# Side-chain replacements in a minibinder against an archaeal Hsp20 protein

The target was an Hsp20/alpha crystallin family protein from Candidatus Bathyarchaeota archaeon.

Target sequence: MSRRWGVVEDVERMMEEMRRLFEEDFRRSRMRAMGCVEPLYNIVEKEDEIRISVDLPGVEKEDIKLTLHEDSLVVEGICKKETPTVRRLAGGRPLYYSVRIPLPTRVEEESARARYSNGILEVVLTKRKRGRRIPVE

Starting binder sequence: MEITIQSYLIVEKKDDRTLIIRDYKHERYELKLPEPLPDLSINDILQIYQMDDKVWVDGMPFGEGELRKLDQ

Computed backbone of the complex, before any changes:
Amino acid sequence: MSRRWGVVEDVERMMEEMRRLFEEDFRRSRMRAMGCVEPLYNIVEKEDEIRISVDLPGVEKEDIKLTLHEDSLVVEGICKKETPTVRRLAGGRPLYYSVRIPLPTRVEEESARARYSNGILEVVLTKRKRGRRIPVE
Amino acid sequence: MEITIQSYLIVEKKDDRTLIIRDYKHERYELKLPEPLPDLSINDILQIYQMDDKVWVDGMPFGEGELRKLDQ
């Protein structure tokens, strides 16, 4: 059987995730009113891994908070520097970044690796293999 | 095989079906929607799913869009 069945399940899962985003739309409106910005991101799902890139300009590495949940990655950051972007968007106050990135598939939570360079946060997650063998003692 | 999910910022609305959008690397694209969405505004964020050569836009799960990278 070709991988066509796996791709169909991934699309159906994405559509399920889209239904959950209705609550996220309400959250985004509240965030904008509070001076929060939703950063843009990219997810590439490969055979064995998921690579996530998030645009977080002007944030210090120490001010980035990554939280991995079963079905999502939450990225939060605060830009304390007075940059043209902070001045334009936040009027001189700290600029908060926040986004909940839905994961297209299950991942091995301890596999997470993250690197921040040049304003881009990159996260690599290893996909969880189907089922786990339970040893019999 | 490979699935890409990317969020984009709407930077220009040419008409109810045609948007100029920007990705996380600040590259610009022209997005043609499968149906008109007059409620989209500049500074809204769209999620776009890609699999093979097919493109789907958040809120339009059964219609394919067209995405073209702009080189200038």

All structures and outcomes described here came from computational prediction, and none was measured.

## Step 1. Y24I

With Y24I, the binder was predicted to hold the target far more loosely. Y24, in a binder loop, had rested against target L40, Y41, N42, S53 and I120, whereas the isoleucine variant could not be placed reliably on the target. A short, branched side chain probably could not cover this mixed polar and nonpolar patch as the broad tyrosine ring had. The starting design remained the running best.

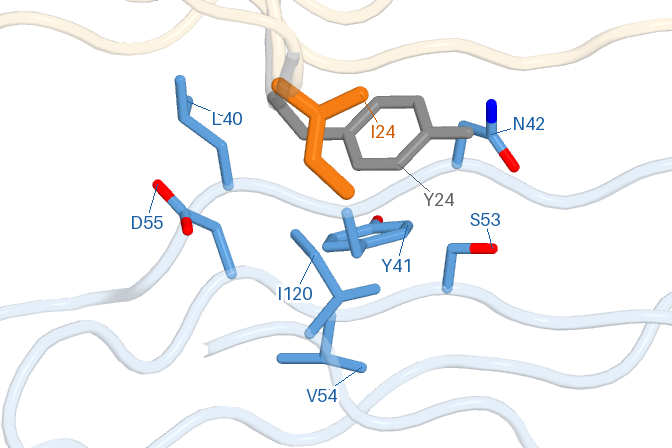
Y24I beside target L40, Y41, N42, S53 and I120, with the old side chain gray, the new one orange and target residues blue. Each close-up shows one of several predicted models, with close polar atoms joined by dashes; some don't hold up in repeat predictions, and the text doesn't count them.

## Step 2. I3T and D23F

Together, I3T and D23F were likely a large setback, and both were discarded. I3, in the binder's first strand, had formed a backbone hydrogen bond with target E45, while D23, in the second strand, had only grazed target L40. The variant had no dependable modelled arrangement, and this step alone could not apportion the loss between the replacements.

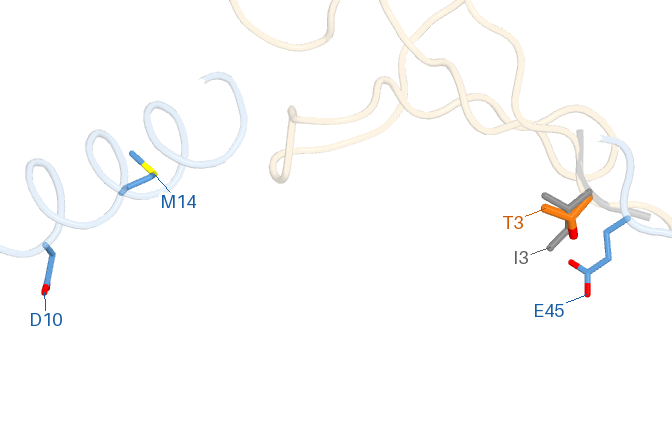
I3T with target D10, M14 and E45.

## Step 3. Q6Y

Q6Y was classified by the prediction as strongly affinity-reducing and was dropped. The glutamine, in the first strand, had lain against target N42 and hydrogen-bonded to it. With tyrosine, the binder's position became uncertain. Although tyrosine can also form hydrogen bonds, its rigid ring may have been too bulky for the space beside this asparagine.

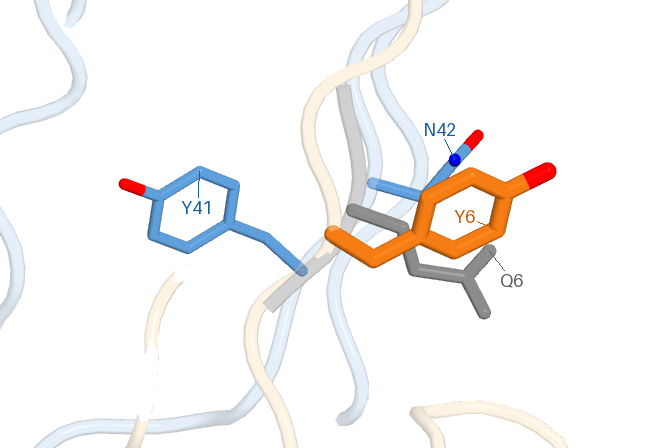
Q6Y with target Y41 and N42.

## Step 4. D23F and N43D

The variant carrying D23F and N43D was predicted to be a much weaker binder than the running best. Binder N43, in the fourth strand, had made no lasting contact with the target, and D23 only a marginal one with L40, yet no credible complex emerged. The repeated appearance of D23F cast suspicion on it without isolating its effect. Neither replacement was kept.

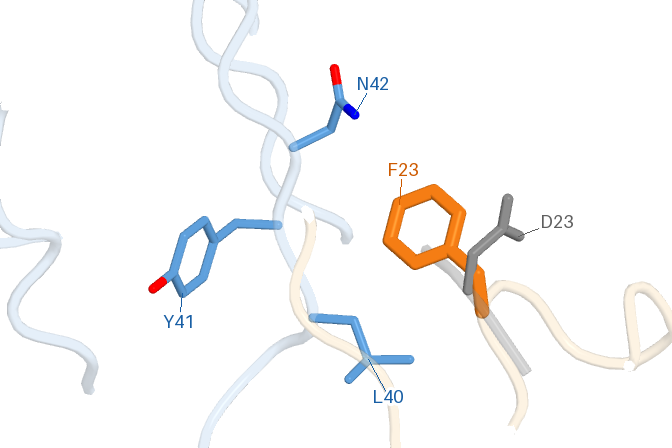
D23F with target L40, Y41 and N42.

## Step 5. S41E

With S41E, the binder was expected to hold the target about as tightly as the running best. Neither serine nor glutamate at this loop position engaged the target consistently. Although the modelled binder shifted, the added negative charge found no steady partner, which plausibly explained the indifference. Serine was retained.

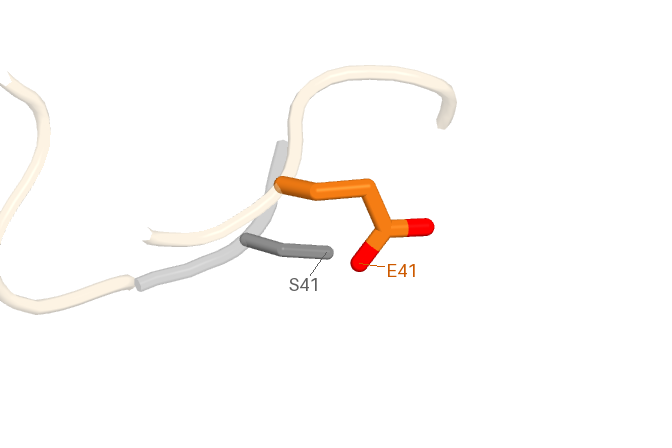
S41E, with no target residue near enough to be drawn.

## Step 6. L9F

L9F was likely a setback and was not adopted. Leucine and phenylalanine at this first-strand position both leaned on L40, in a target loop. The binder moved, and its N43 gained a backbone hydrogen bond to target R32. Since the hydrophobic contact survived, the loss may have reflected shape, with the larger, flat ring seating less well than leucine.

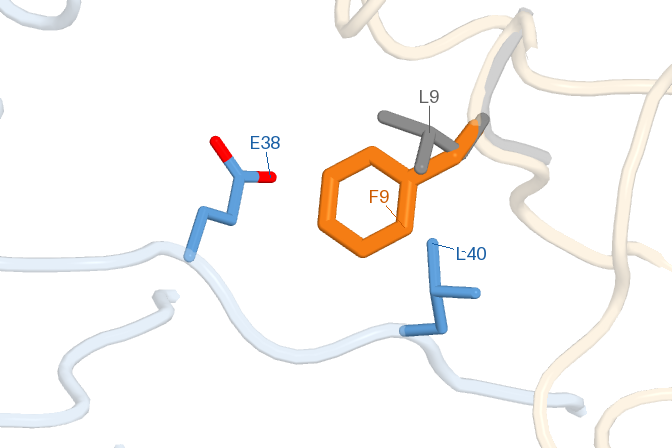
L9F with target E38 and L40.

## Step 7. Y24M

The prediction placed Y24M among the strongly affinity-reducing replacements, so tyrosine stayed. Its contacts with target L40, Y41, N42, S53 and I120 gave way to a complex too uncertain to interpret. Methionine is longer and more flexible than isoleucine but fared similarly, suggesting that the site needed the aromatic face, the hydroxyl or both.

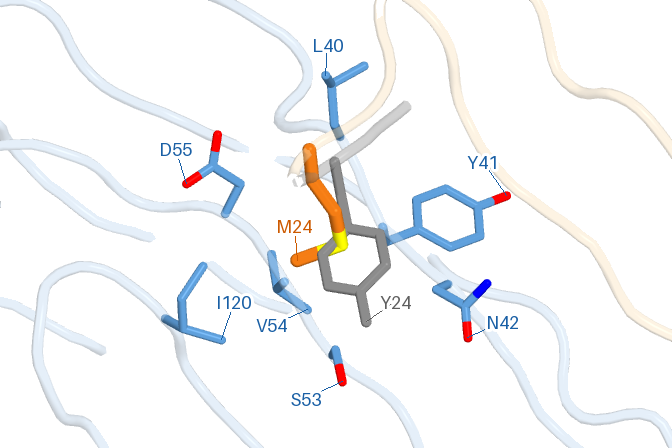
Y24M with target L40, Y41, N42, S53 and I120.

## Step 8. E2L and I3Q

The E2L and I3Q variant was a far weaker predicted binder than the running best and was set aside. Binder E2, just before the first strand, had lain against target V44, and I3 had paired its backbone with target E45. No reliable placement was found afterward. Leucine might seem a natural neighbour for valine, but its effect could not be separated from that of losing a strand-favoring isoleucine.

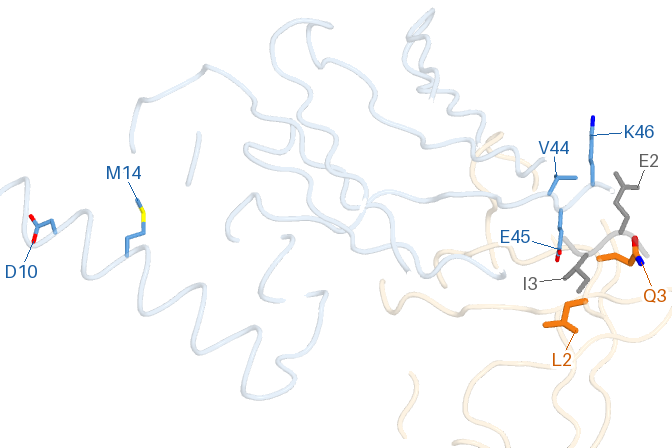
E2L and I3Q with target V44, E45 and K46.

## Step 9. T4I and V11L

With T4I and V11L, the binder was predicted to grip the target more tightly, and this variant became the running best. Both positions lay in the first strand. Residue 4 brushed target N42, I43 and V44 before and after, while binder residue 11 had no persistent target contact in either form.

The binder shifted, but the contacts did not explain the gain. The larger hydrophobic side chains may have steadied the strand that paired with the target, although neither replacement could be credited individually.

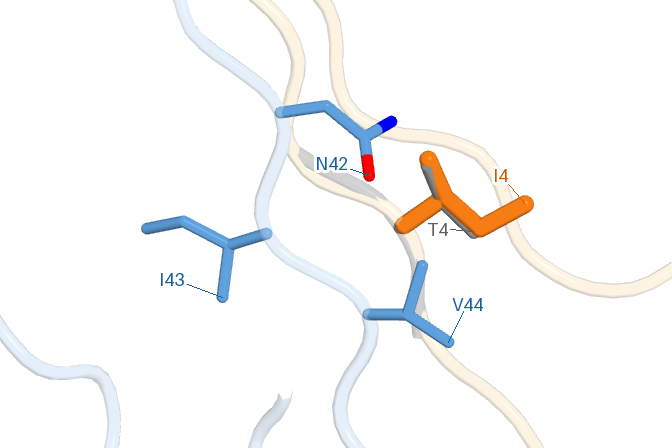
T4I with target N42, I43 and V44.

## Step 10. I5E and Y24L

Combining I5E with Y24L was likely a severe setback, and neither was carried forward. Binder I5 had paired its backbone with target I43 and nestled against I43 and P104, while Y24 had covered target L40, Y41, N42 and S53. The variant could not be positioned with confidence. Either a charge on a nonpolar patch or another aliphatic substitute for tyrosine could have been responsible.

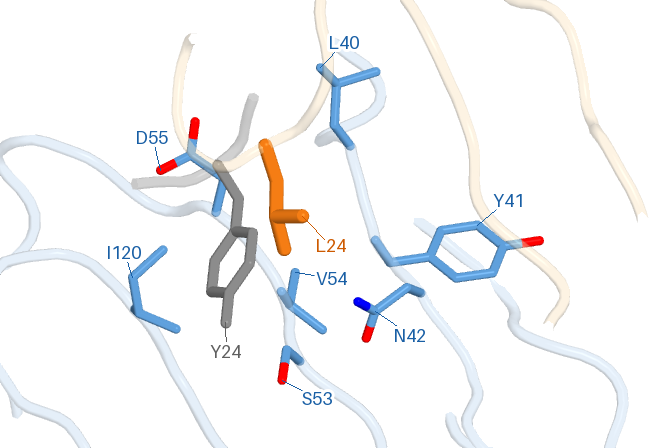
Y24L with target L40, Y41, N42 and S53.

## Step 11. E2K

E2K was classed as sharply reducing predicted affinity and was rejected. Lysine lay against target V44 just as glutamate had, and binder N43 gained a backbone hydrogen bond to target R32. These contacts did not account for the loss. Charge reversal may have mattered, but the nearby target E45 evidently did not make a positive side chain favorable.

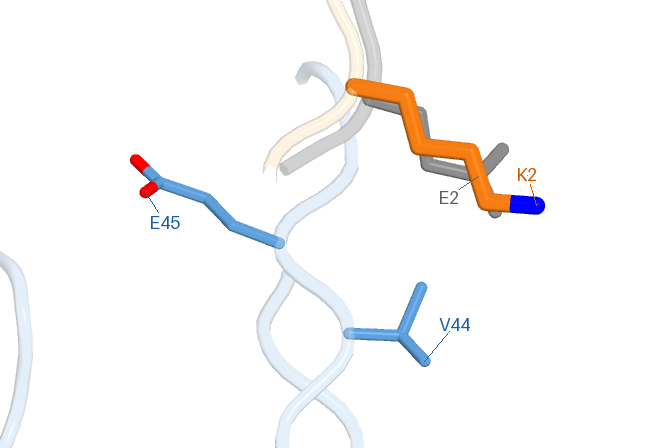
E2K with target V44 and E45.

## Step 12. Y8M

The Y8M variant was a stronger predicted binder than the running best and took its place. Both tyrosine and methionine at this first-strand position made only glancing contact with target L40. Elsewhere, binder Q6 lost its hydrogen bond to target N42, so that bond was apparently dispensable. A slimmer, flexible side chain may have eased the strand's fit, but no new contact explained the improvement.

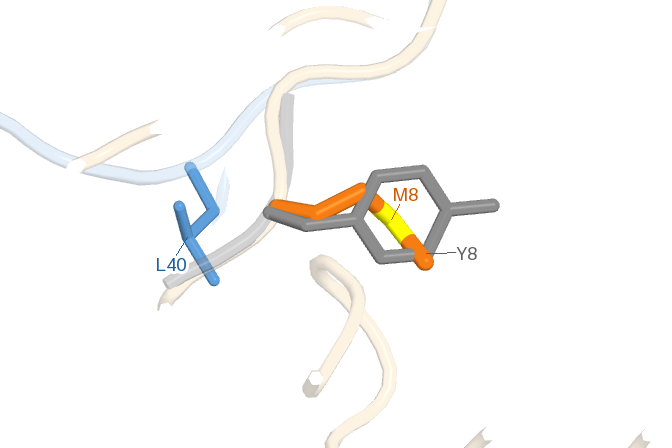
Y8M with target L40.

## Step 13. M1I and S7D

With M1I and S7D, the binder was expected to hold the target much more loosely, and both were discarded. The terminal residue skimmed target E45, K46 and E47 in either form. In the first strand, S7 had lain against target Y41, paired with it backbone to backbone, and also hydrogen-bonded to its backbone through the serine hydroxyl. Aspartate kept the pairing and touched L40 and Y41, but lost the side-chain bond.

The binder shifted, its I45 left target E38, and its Q6 regained the bond to N42. Exchanging a hydroxyl for a carboxylate, which normally cannot donate a hydrogen bond, was a plausible cause of the loss, although M1I could not be excluded.

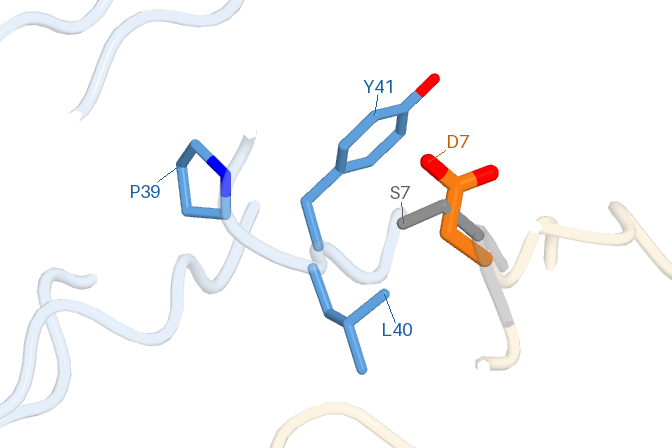
S7D with target P39, L40 and Y41.

## Step 14. Q6S

Q6S was likely an improvement and joined T4I, V11L and Y8M in the running best. By this stage the glutamine merely rested against target N42, whereas serine formed a hydrogen bond with it as the binder shifted. Taken with Q6Y, this suggested that a compact polar side chain suited the position, perhaps by reaching N42 without crowding the paired strands.

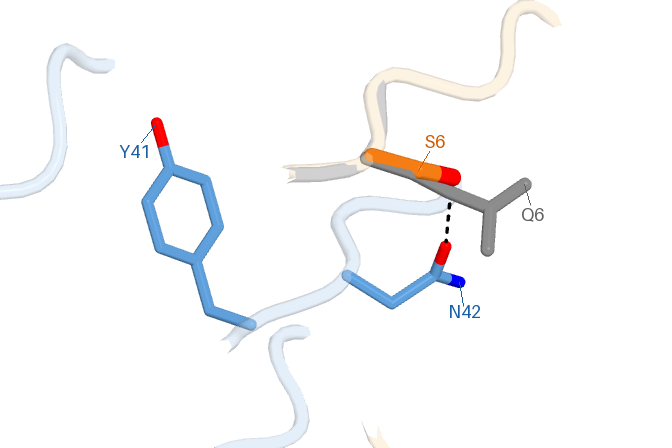
Q6S with target Y41 and N42, the old binder being superimposed on the new pose.

## Step 15. I3T

I3T alone was classified as roughly neutral for predicted affinity, and isoleucine was retained. Threonine preserved the backbone hydrogen bond with target E45 but gave up the side-chain contact, and the binder moved. Both residues are beta-branched and suit strands, so backbone pairing probably mattered more here than hydrophobic bulk. This pointed toward D23F in step 2, although the surrounding sequence had since changed.

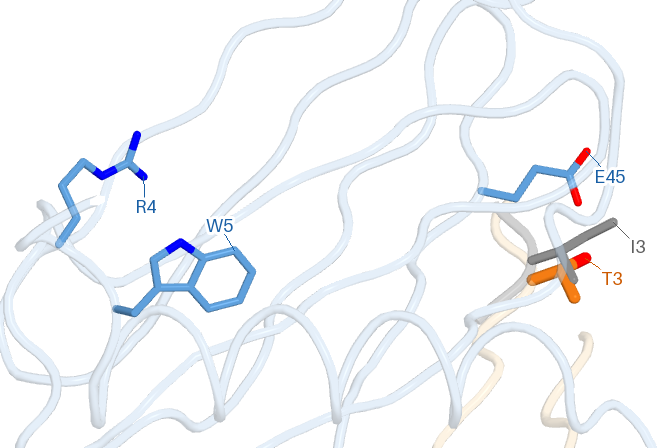
I3T with target R4, W5 and E45.

## Step 16. D23F

The D23F variant was predicted to be a much weaker binder than the running best and was not kept. Phenylalanine, like aspartate, scarcely reached target L40, but its neighbours rearranged. Binder Y24 lost contact with target Y41 and I120, and binder H26 lost its hydrogen bond to target D55. Binder K25 instead formed a backbone hydrogen bond with D55 and met I120.

Aspartate therefore seemed to act indirectly, helping to shape the loop that presented Y24. This also fitted the losses in steps 2 and 4.

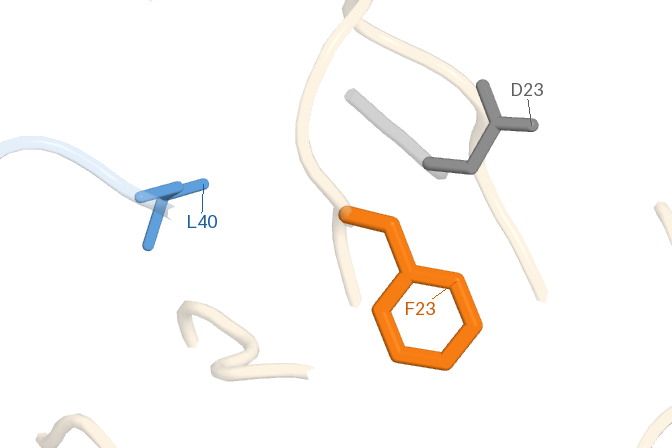
D23F with target L40.

## Step 17. S41E

On the updated binder, S41E was again expected to leave binding about unchanged. Neither side chain made steady contact with the target, consistent with a loop position outside the interface. The running best kept its serine.

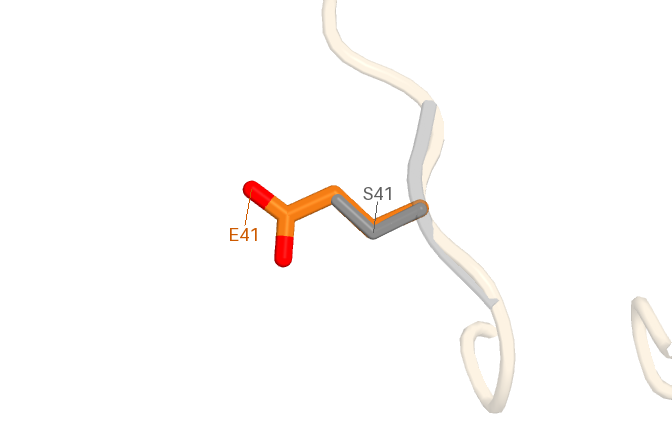
S41E with the old binder superimposed on the new pose and no target residue close enough to be drawn.

## The final design and the target's preferences

The best design overall was that of step 14, carrying T4I, Q6S, Y8M and V11L. Its interface was modelled with confidence, and its predicted binding was far better than that of the start.

Final binder sequence: MEIIISSMLILEKKDDRTLIIRDYKHERYELKLPEPLPDLSINDILQIYQMDDKVWVDGMPFGEGELRKLDQ

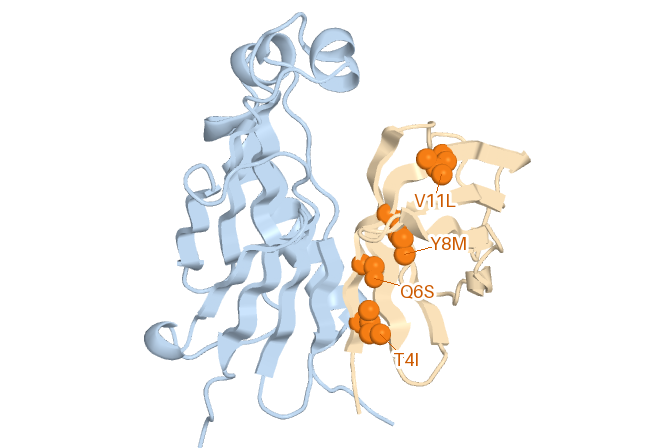
The final complex, with the target pale blue, the binder pale orange and side chains differing from the start as orange spheres.

The predictions favored a binder that laid a strand along target Y41 to E45, with binder residues 3, 5 and 7 pairing with the backbones of E45, I43 and Y41, respectively. Position 3 accepted isoleucine or threonine, and serine at 6 suited target N42. Nonpolar I5, against target I43 and P104, and the S7 hydroxyl, bonded to the Y41 backbone, both appeared worth preserving, although neither was replaced alone. Isoleucine at 4 with leucine at 11, and methionine at 8, were favored despite little direct contact.

Beside this strand, the models favored tyrosine at binder position 24, spanning target L40, Y41, N42, S53 and I120, with aspartate before it. Target L40 also received binder L9 and I45, while binder H26 and Q47 hydrogen-bonded to target D55 and Y41, respectively. Glutamate was preferred to lysine at position 2, beside target V44.

The predictions argued against aliphatic substitutes for Y24, bulky aromatic rings at binder positions 6, 9 and 23, and lysine at 2. More tentatively, they discouraged acidic side chains at 5 and 7, where the binder met the target's strand.